Mutating a minibinder against a Bacteroidota nucleotidyltransferase domain

The target is a nucleotidyltransferase domain-containing protein from a Bacteroidota bacterium, and the sequence used may be just one domain of it. Its binding site spans helices, strands and loops, with aromatic side chains lying between a basic patch and an acidic one.

Target sequence: MISKNQIDRIKQILVKIEKPQMIYLFGSYAYGKPNESSDIDILVINDYNLPRRKRGLQARKELAKLRLPIDIIFYTPDEVNKYNDASLAFITSITQKGRKLYEQPTVE

Starting binder, 82 residues: QSLSEEQFDRLYAAIEAAAAASPPGEEPDAEAVLDEIDPDGLLDPDAFEDIDPGGFTDSGYRLYKRMRRLVERRVQEAAEAQ

Nothing here is measured in a lab: the structures and the effect of every mutation are computed predictions.

At the start, the binder's third helix meets target Arg53, and the loop after it runs past target Tyr75, Tyr83, Phe90 and Ile91. The fourth helix sets Tyr61 against target Phe26 and Phe90, and points Lys65, Arg68 and Arg69 toward the target's Asp39, Asp41 and Asp71. Each step mutates the running best and is compared with it.

The first step is D50T+D58N. Binder Asp50, in the third helix, forms a salt bridge with target Arg53, while Asp58, in the fourth, hydrogen bonds to target Ser93 and pairs with Lys97. Predicted affinity decreases sharply, and the pair is dropped. The variant cannot be placed reliably on the target. Losing charge pairing is a plausible cause, but the two mutations cannot be judged separately.

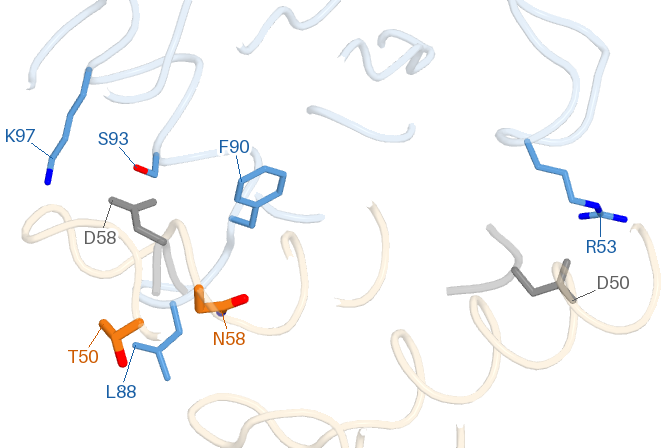
D50T+D58N near target Arg53, Ser93 and Lys97, with old side chains in gray, new ones in orange and target residues in blue. Only one of the repeated predictions is pictured each time, with dashes for its possible hydrogen bonds; the discussion ignores those that don't recur across predictions.

Next is G55F, at a loop glycine that only grazes target Tyr83 and Ala89. Predicted affinity is about the same, so the glycine stays. The new ring rests against target Lys82 and Tyr83, but other contacts go, including the backbone hydrogen bond from binder Gly54 to target Ile91. The gains and losses may simply cancel.

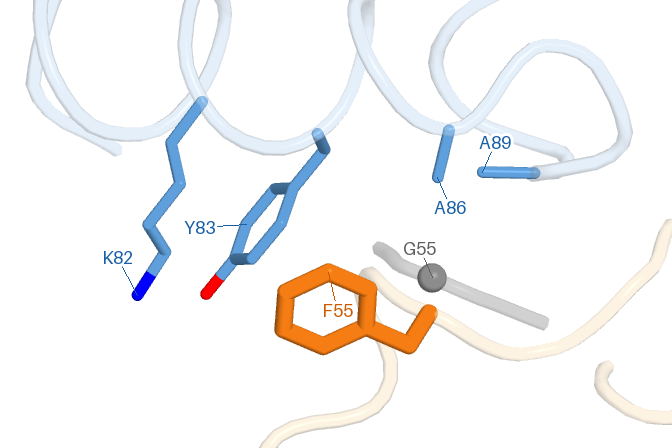
G55F beside target Lys82, Tyr83, Ala86 and Ala89.

P53R replaces a loop proline in faint contact with target Tyr75 and Phe90. The variant is a poorer predicted binder and is set aside. With no dependable model of the complex, the reason is a guess: a long, positive side chain may fit badly between those rings and the nearby target Arg52.

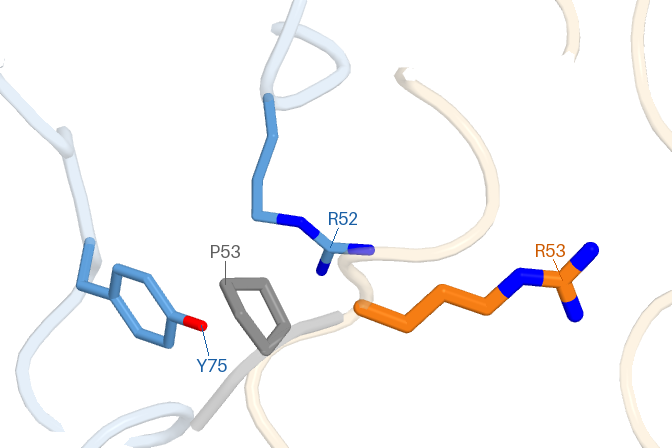
P53R laid onto the earlier design's pose, with target Arg52 and Tyr75.

P53S+G54Y changes the same proline and its neighbor Gly54, whose backbone hydrogen bonds to target Tyr75 and Ile91. The pair is predicted to weaken binding and is not kept. Again the binder's placement is uncertain. Tyrosine could crowd a closely fitted backbone, or serine could loosen the loop.

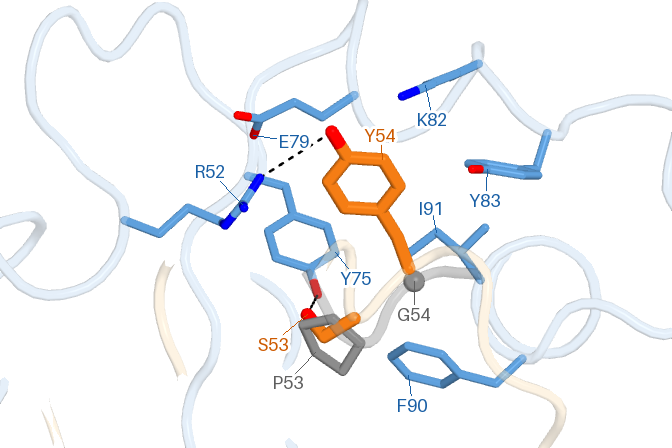
P53S+G54Y among target Arg52, Tyr75, Tyr83, Phe90 and Ile91.

Then comes I37V+E49R. Binder Ile37, in the second helix, makes no lasting contact with the target, and Glu49, in the third, leans on target Arg53. This design is expected to be a stronger binder and becomes the running best. Val37 still makes no steady contact, while Arg49 lies against both target Arg53 and Arg60. Binder Asp46 and Asp50 also close in on Arg53, with Asp50 bonding to its backbone. Arginines can stack despite their like charges, so the broader packing may outweigh repulsion from Arg60, though a contribution from Val37 cannot be excluded.

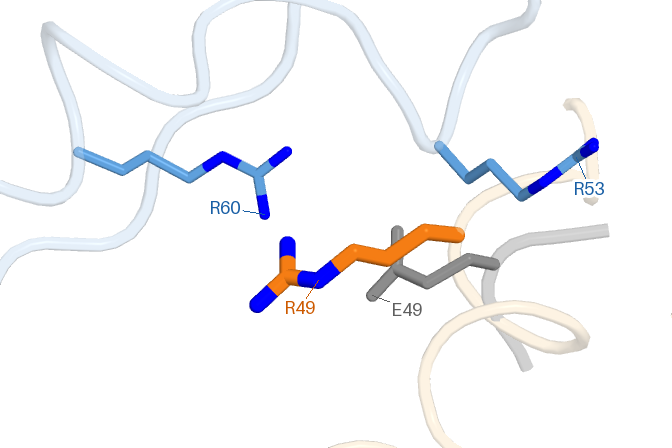
E49R with target Arg53 and Arg60.

Y61R alters the fourth-helix tyrosine that sits against target Phe26 and Phe90 and hydrogen bonds to Asp71. It is predicted to destabilize the complex greatly, and the tyrosine stays. Arg61 still reaches both phenylalanines and even forms salt bridges with target Asp41 and Asp71, although binder Asp50 and Asp58 lose hydrogen bonds. Charge pairing apparently cannot replace a flat aromatic ring in this spot.

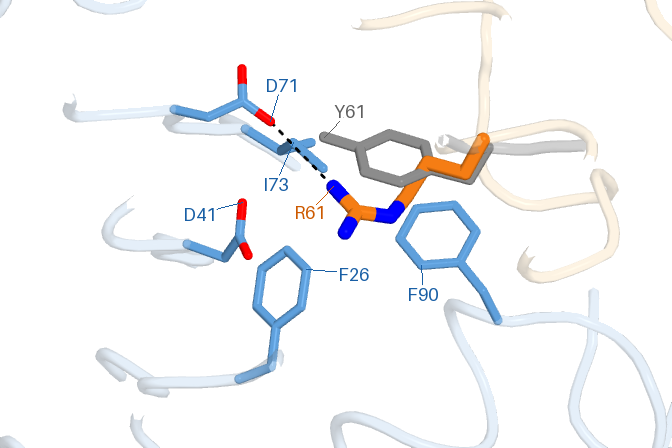
Y61R among target Phe26, Asp41, Asp71, Ile73 and Phe90.

R49E+G54A restores the glutamate, removing the arginine that lies along target Arg53 and Arg60, and adds a methyl group at the glycine bonded to target Tyr75 and Ile91. Predicted affinity decreases, so neither is carried forward. Ala54 keeps those backbone bonds and adds packing on target Tyr75, Tyr83 and Ile91. Glu49, however, does not reach Arg60, and the packing of binder Asp46 and Asp50 on Arg53 disappears. That fits a useful role for Arg49, but the alanine may share the blame.

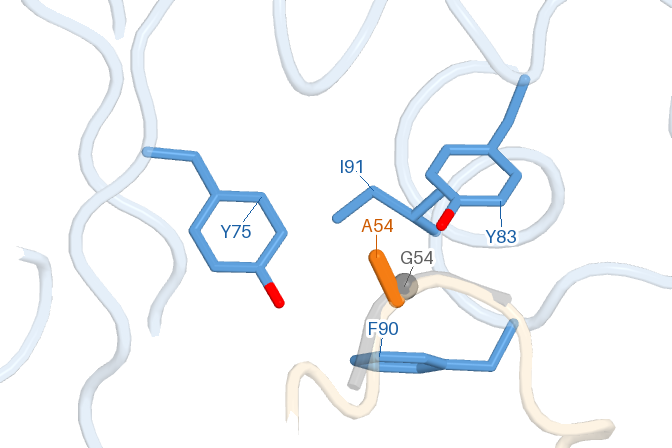
G54A with target Tyr75, Tyr83, Phe90 and Ile91.

D52S+F56L changes two loop residues. Binder Asp52 forms salt bridges with target Arg52 and Lys82, and both hydrogen bonds to and nestles against Tyr75 and Tyr83. Phe56 binds target Phe90 backbone to backbone. The result is expected to be a weaker binder and is discarded. Leu56 preserves the backbone bond, but Ser52 keeps only a contact with Arg52 and the bond to Tyr75, and binder Gly54 lets go of target Ile91. The missing carboxylate is the likelier cause, though this step does not isolate it.

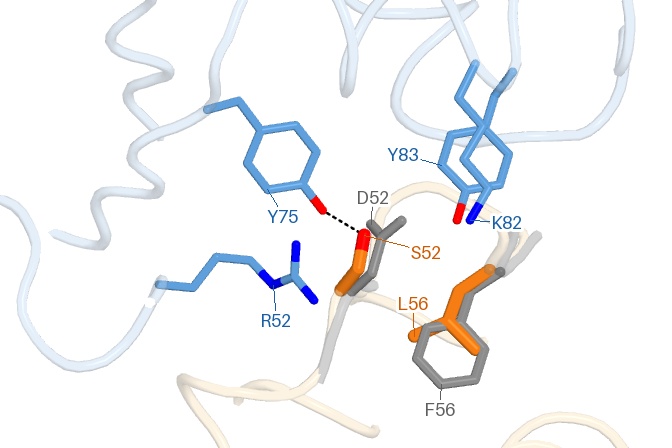
D52S+F56L, with target Arg52, Tyr75, Lys82 and Tyr83.

Y61Q returns to the tyrosine between target Phe26, Phe90 and Asp71. Predicted affinity decreases steeply, and the mutation is rejected. No trustworthy binding pose emerges. Glutamine can hydrogen bond and arginine can pair with the aspartates, yet neither substitutes for tyrosine, which suggests that the ring is what matters.

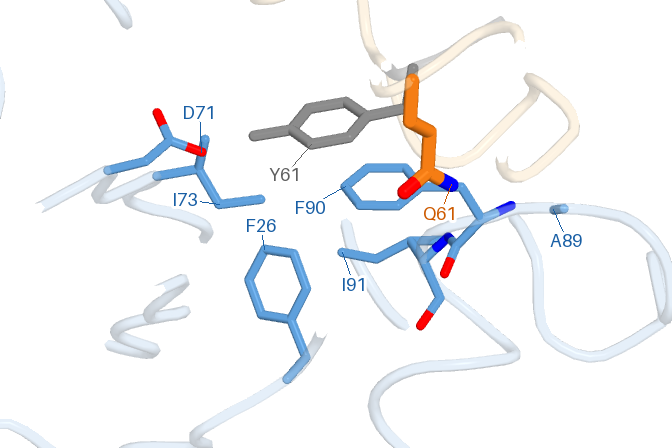
Y61Q laid onto the earlier design's pose, near target Phe26, Asp71, Ile73 and Phe90.

D52T, on its own, replaces the aspartate that links target Arg52, Lys82, Tyr75 and Tyr83. It is predicted to weaken binding, so Asp52 remains. Threonine hydrogen bonds to Arg52 and touches Tyr83, but the salt bridges and the bonds to the tyrosines are gone, as is the bond from binder Gly54 to target Ile91. As with serine, a hydroxyl seems unable to hold together what the carboxylate does.

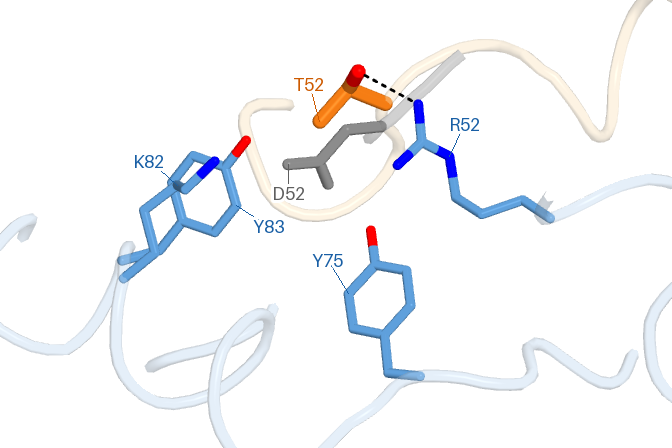
D52T with target Arg52, Tyr75, Lys82 and Tyr83.

P53V+D58P follows. In the running best, binder Pro53 rests on target Tyr75, and Asp58 hydrogen bonds to target Ser93. The pair is predicted to stabilize the complex, and both mutations are carried forward. Val53 contacts Tyr75 and Phe90, and its backbone bonds to Tyr75, taking over from Gly54. Pro58 also meets Phe90. Binder Asp50 gains hydrogen bonds with target Arg52, while Asp52 loses its salt bridge there. Nonpolar cover for Phe90 is a reasonable explanation, and valine would supply it better than the arginine or serine tried earlier, but the credit belongs to the pair. Asp58 is evidently dispensable here, which shifts suspicion for the first step toward D50T.

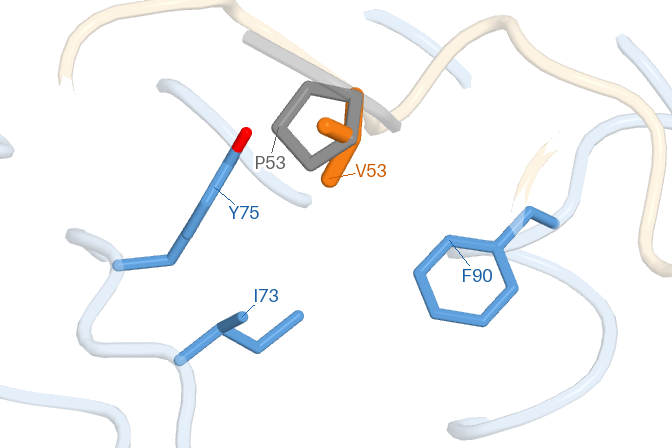
P53V with target Ile73, Tyr75 and Phe90.

S2L changes a serine near the binder's N-terminus that just brushes target Arg53. Predicted affinity increases, making this the running best. Leu2 lies against Arg53, and the backbone of binder Ile51 gains a hydrogen bond to target Arg52. Asp50 loses its bonds to the target backbone, and binder Lys65 its salt bridge with target Asp71. Leucine probably helps by covering the nonpolar stretch of the arginine side chain.

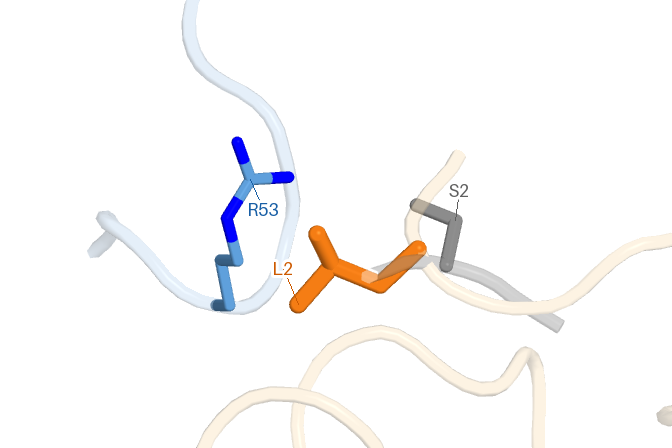
S2L next to target Arg53.

S59E+M67Y alters two fourth-helix residues, neither in steady contact with the target. The variant is a much poorer predicted binder and is dropped. The new side chains make no steady contact either, and the contacts do not explain so large a loss. Binder Ile51 and Pro58 disengage while Asp50 and Gly54 gain hydrogen bonds, so the mutations may act indirectly, by shifting the helix or loop.

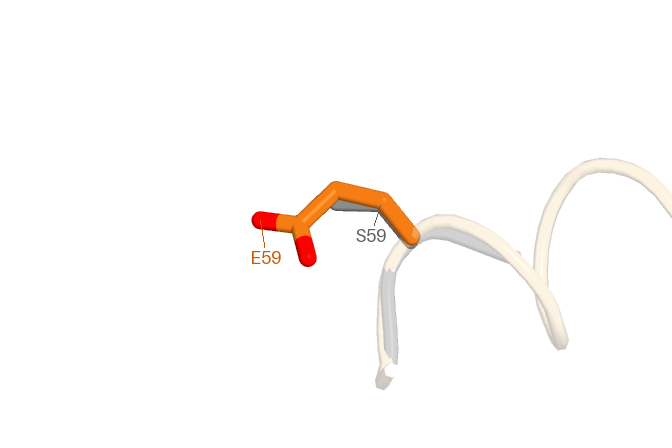
S59E, with no target residue close enough to be drawn.

I51L swaps isomers at the loop residue whose backbone bonds to target Arg52. It is predicted to destabilize the complex, and isoleucine is retained. Leu51 loses that bond and only skims target Arg52 and Tyr75, while binder Pro58 comes off target Phe90. Isoleucine's branch close to the backbone may help set the loop's shape.

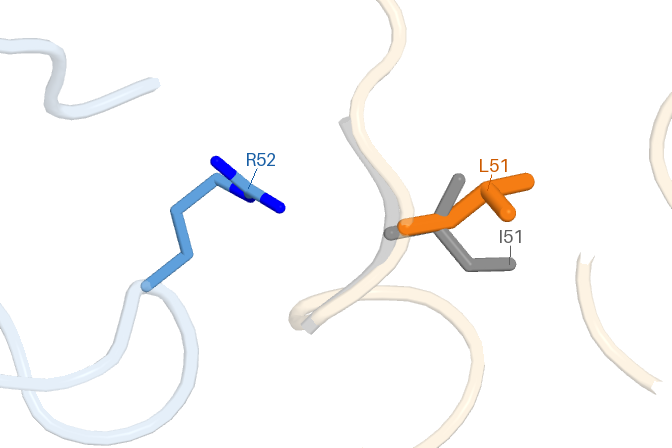
I51L beside target Arg52.

In Q1H+D50K, binder Gln1 has no lasting target contact, whereas Asp50 lies against target Arg53, forms a salt bridge with it, and bonds through its backbone to target Arg52. This design is expected to be a far weaker binder and is not kept. His1 stays clear of the target. Lys50 keeps the backbone bond and packing but puts a positive charge beside Arg53, and binder Leu2 and Ile51 lose their contacts. Charge reversal is the likely cause, consistent with the earlier D50T pair, although position 50 is never changed alone.

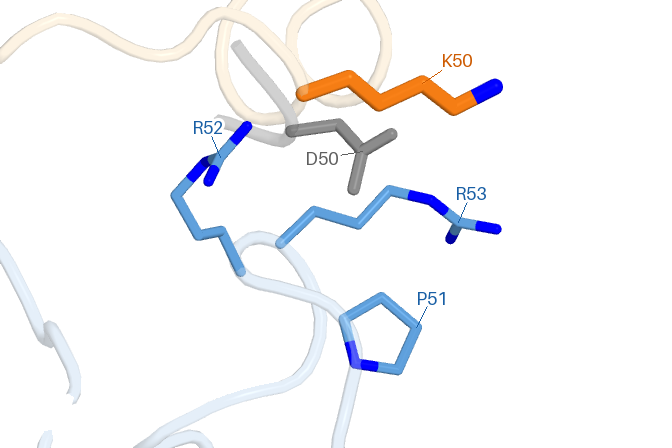
D50K with target Pro51, Arg52 and Arg53.

R69K changes the fourth-helix arginine paired with target Asp39. Predicted affinity is essentially unchanged, and the running best stands. Lysine makes the same salt bridge, so either positive side chain seems to serve.

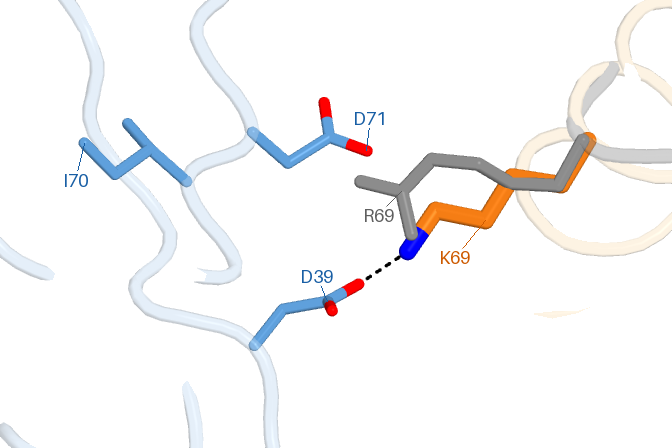
R69K with target Asp39, Ile70 and Asp71.

E6A removes a first-helix glutamate with no steady target contact. It is predicted neither to strengthen nor to weaken binding appreciably, so Glu6 stays. Alanine makes no steady contact either, and the return of the salt bridge between binder Lys65 and target Asp71 brings no clear benefit.

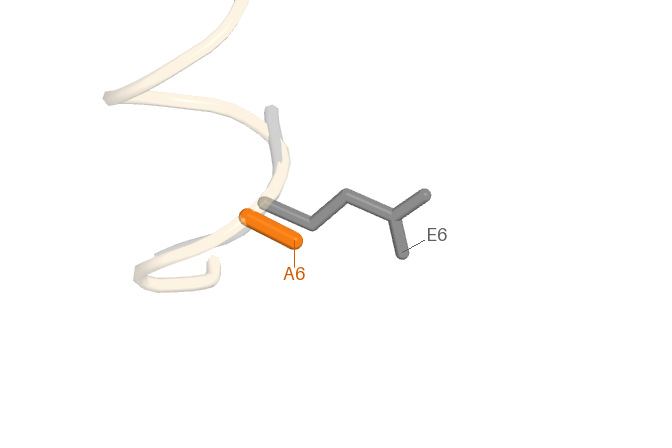
E6A, with no target residue near enough to be shown.

The overall best is the design reached with S2L, carrying S2L+I37V+E49R+P53V+D58P. Its interface is confidently modelled, and it is expected to be a much stronger binder than the start.

Final sequence: QLLSEEQFDRLYAAIEAAAAASPPGEEPDAEAVLDEVDPDGLLDPDAFRDIDVGGFTPSGYRLYKRMRRLVERRVQEAAEAQ

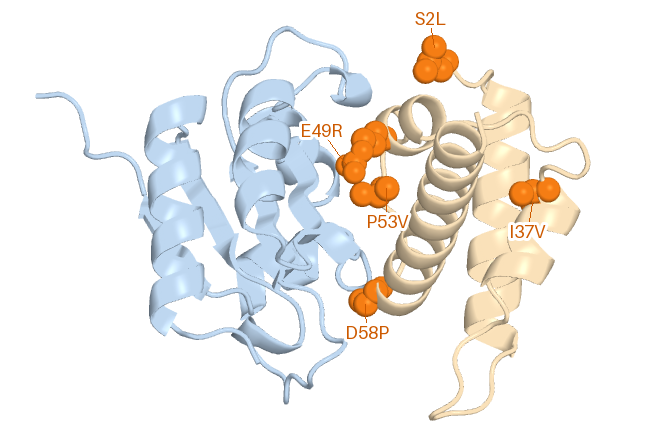
The final complex, with the target in pale blue, the binder in pale orange and the side chains that differ from the start as orange spheres.

For this target, the predictions favor tyrosine at binder position 61, against target Phe26 and Phe90, and aspartate at 52, reaching target Tyr75, Lys82 and Tyr83. Around target Arg53 they favor leucine at 2 and, less cleanly isolated, aspartate at 50 and arginine at 49. The loop does best with Ile51 and with Gly54 and Phe56 bonding to the target backbone, while Val53 and Pro58 together give nonpolar cover to target Phe90. Positive residues at 65, 68 and 69 face the target's aspartates, with lysine as acceptable as arginine at 69.

The predictions argue against trading the ring at 61 for a polar or charged chain, replacing the carboxylate at 52 with a hydroxyl, or placing positive charge at 53 and probably at 50. They also suggest caution with bulk at 54, and with positions 59 and 67, where a paired change is costly even without touching the target.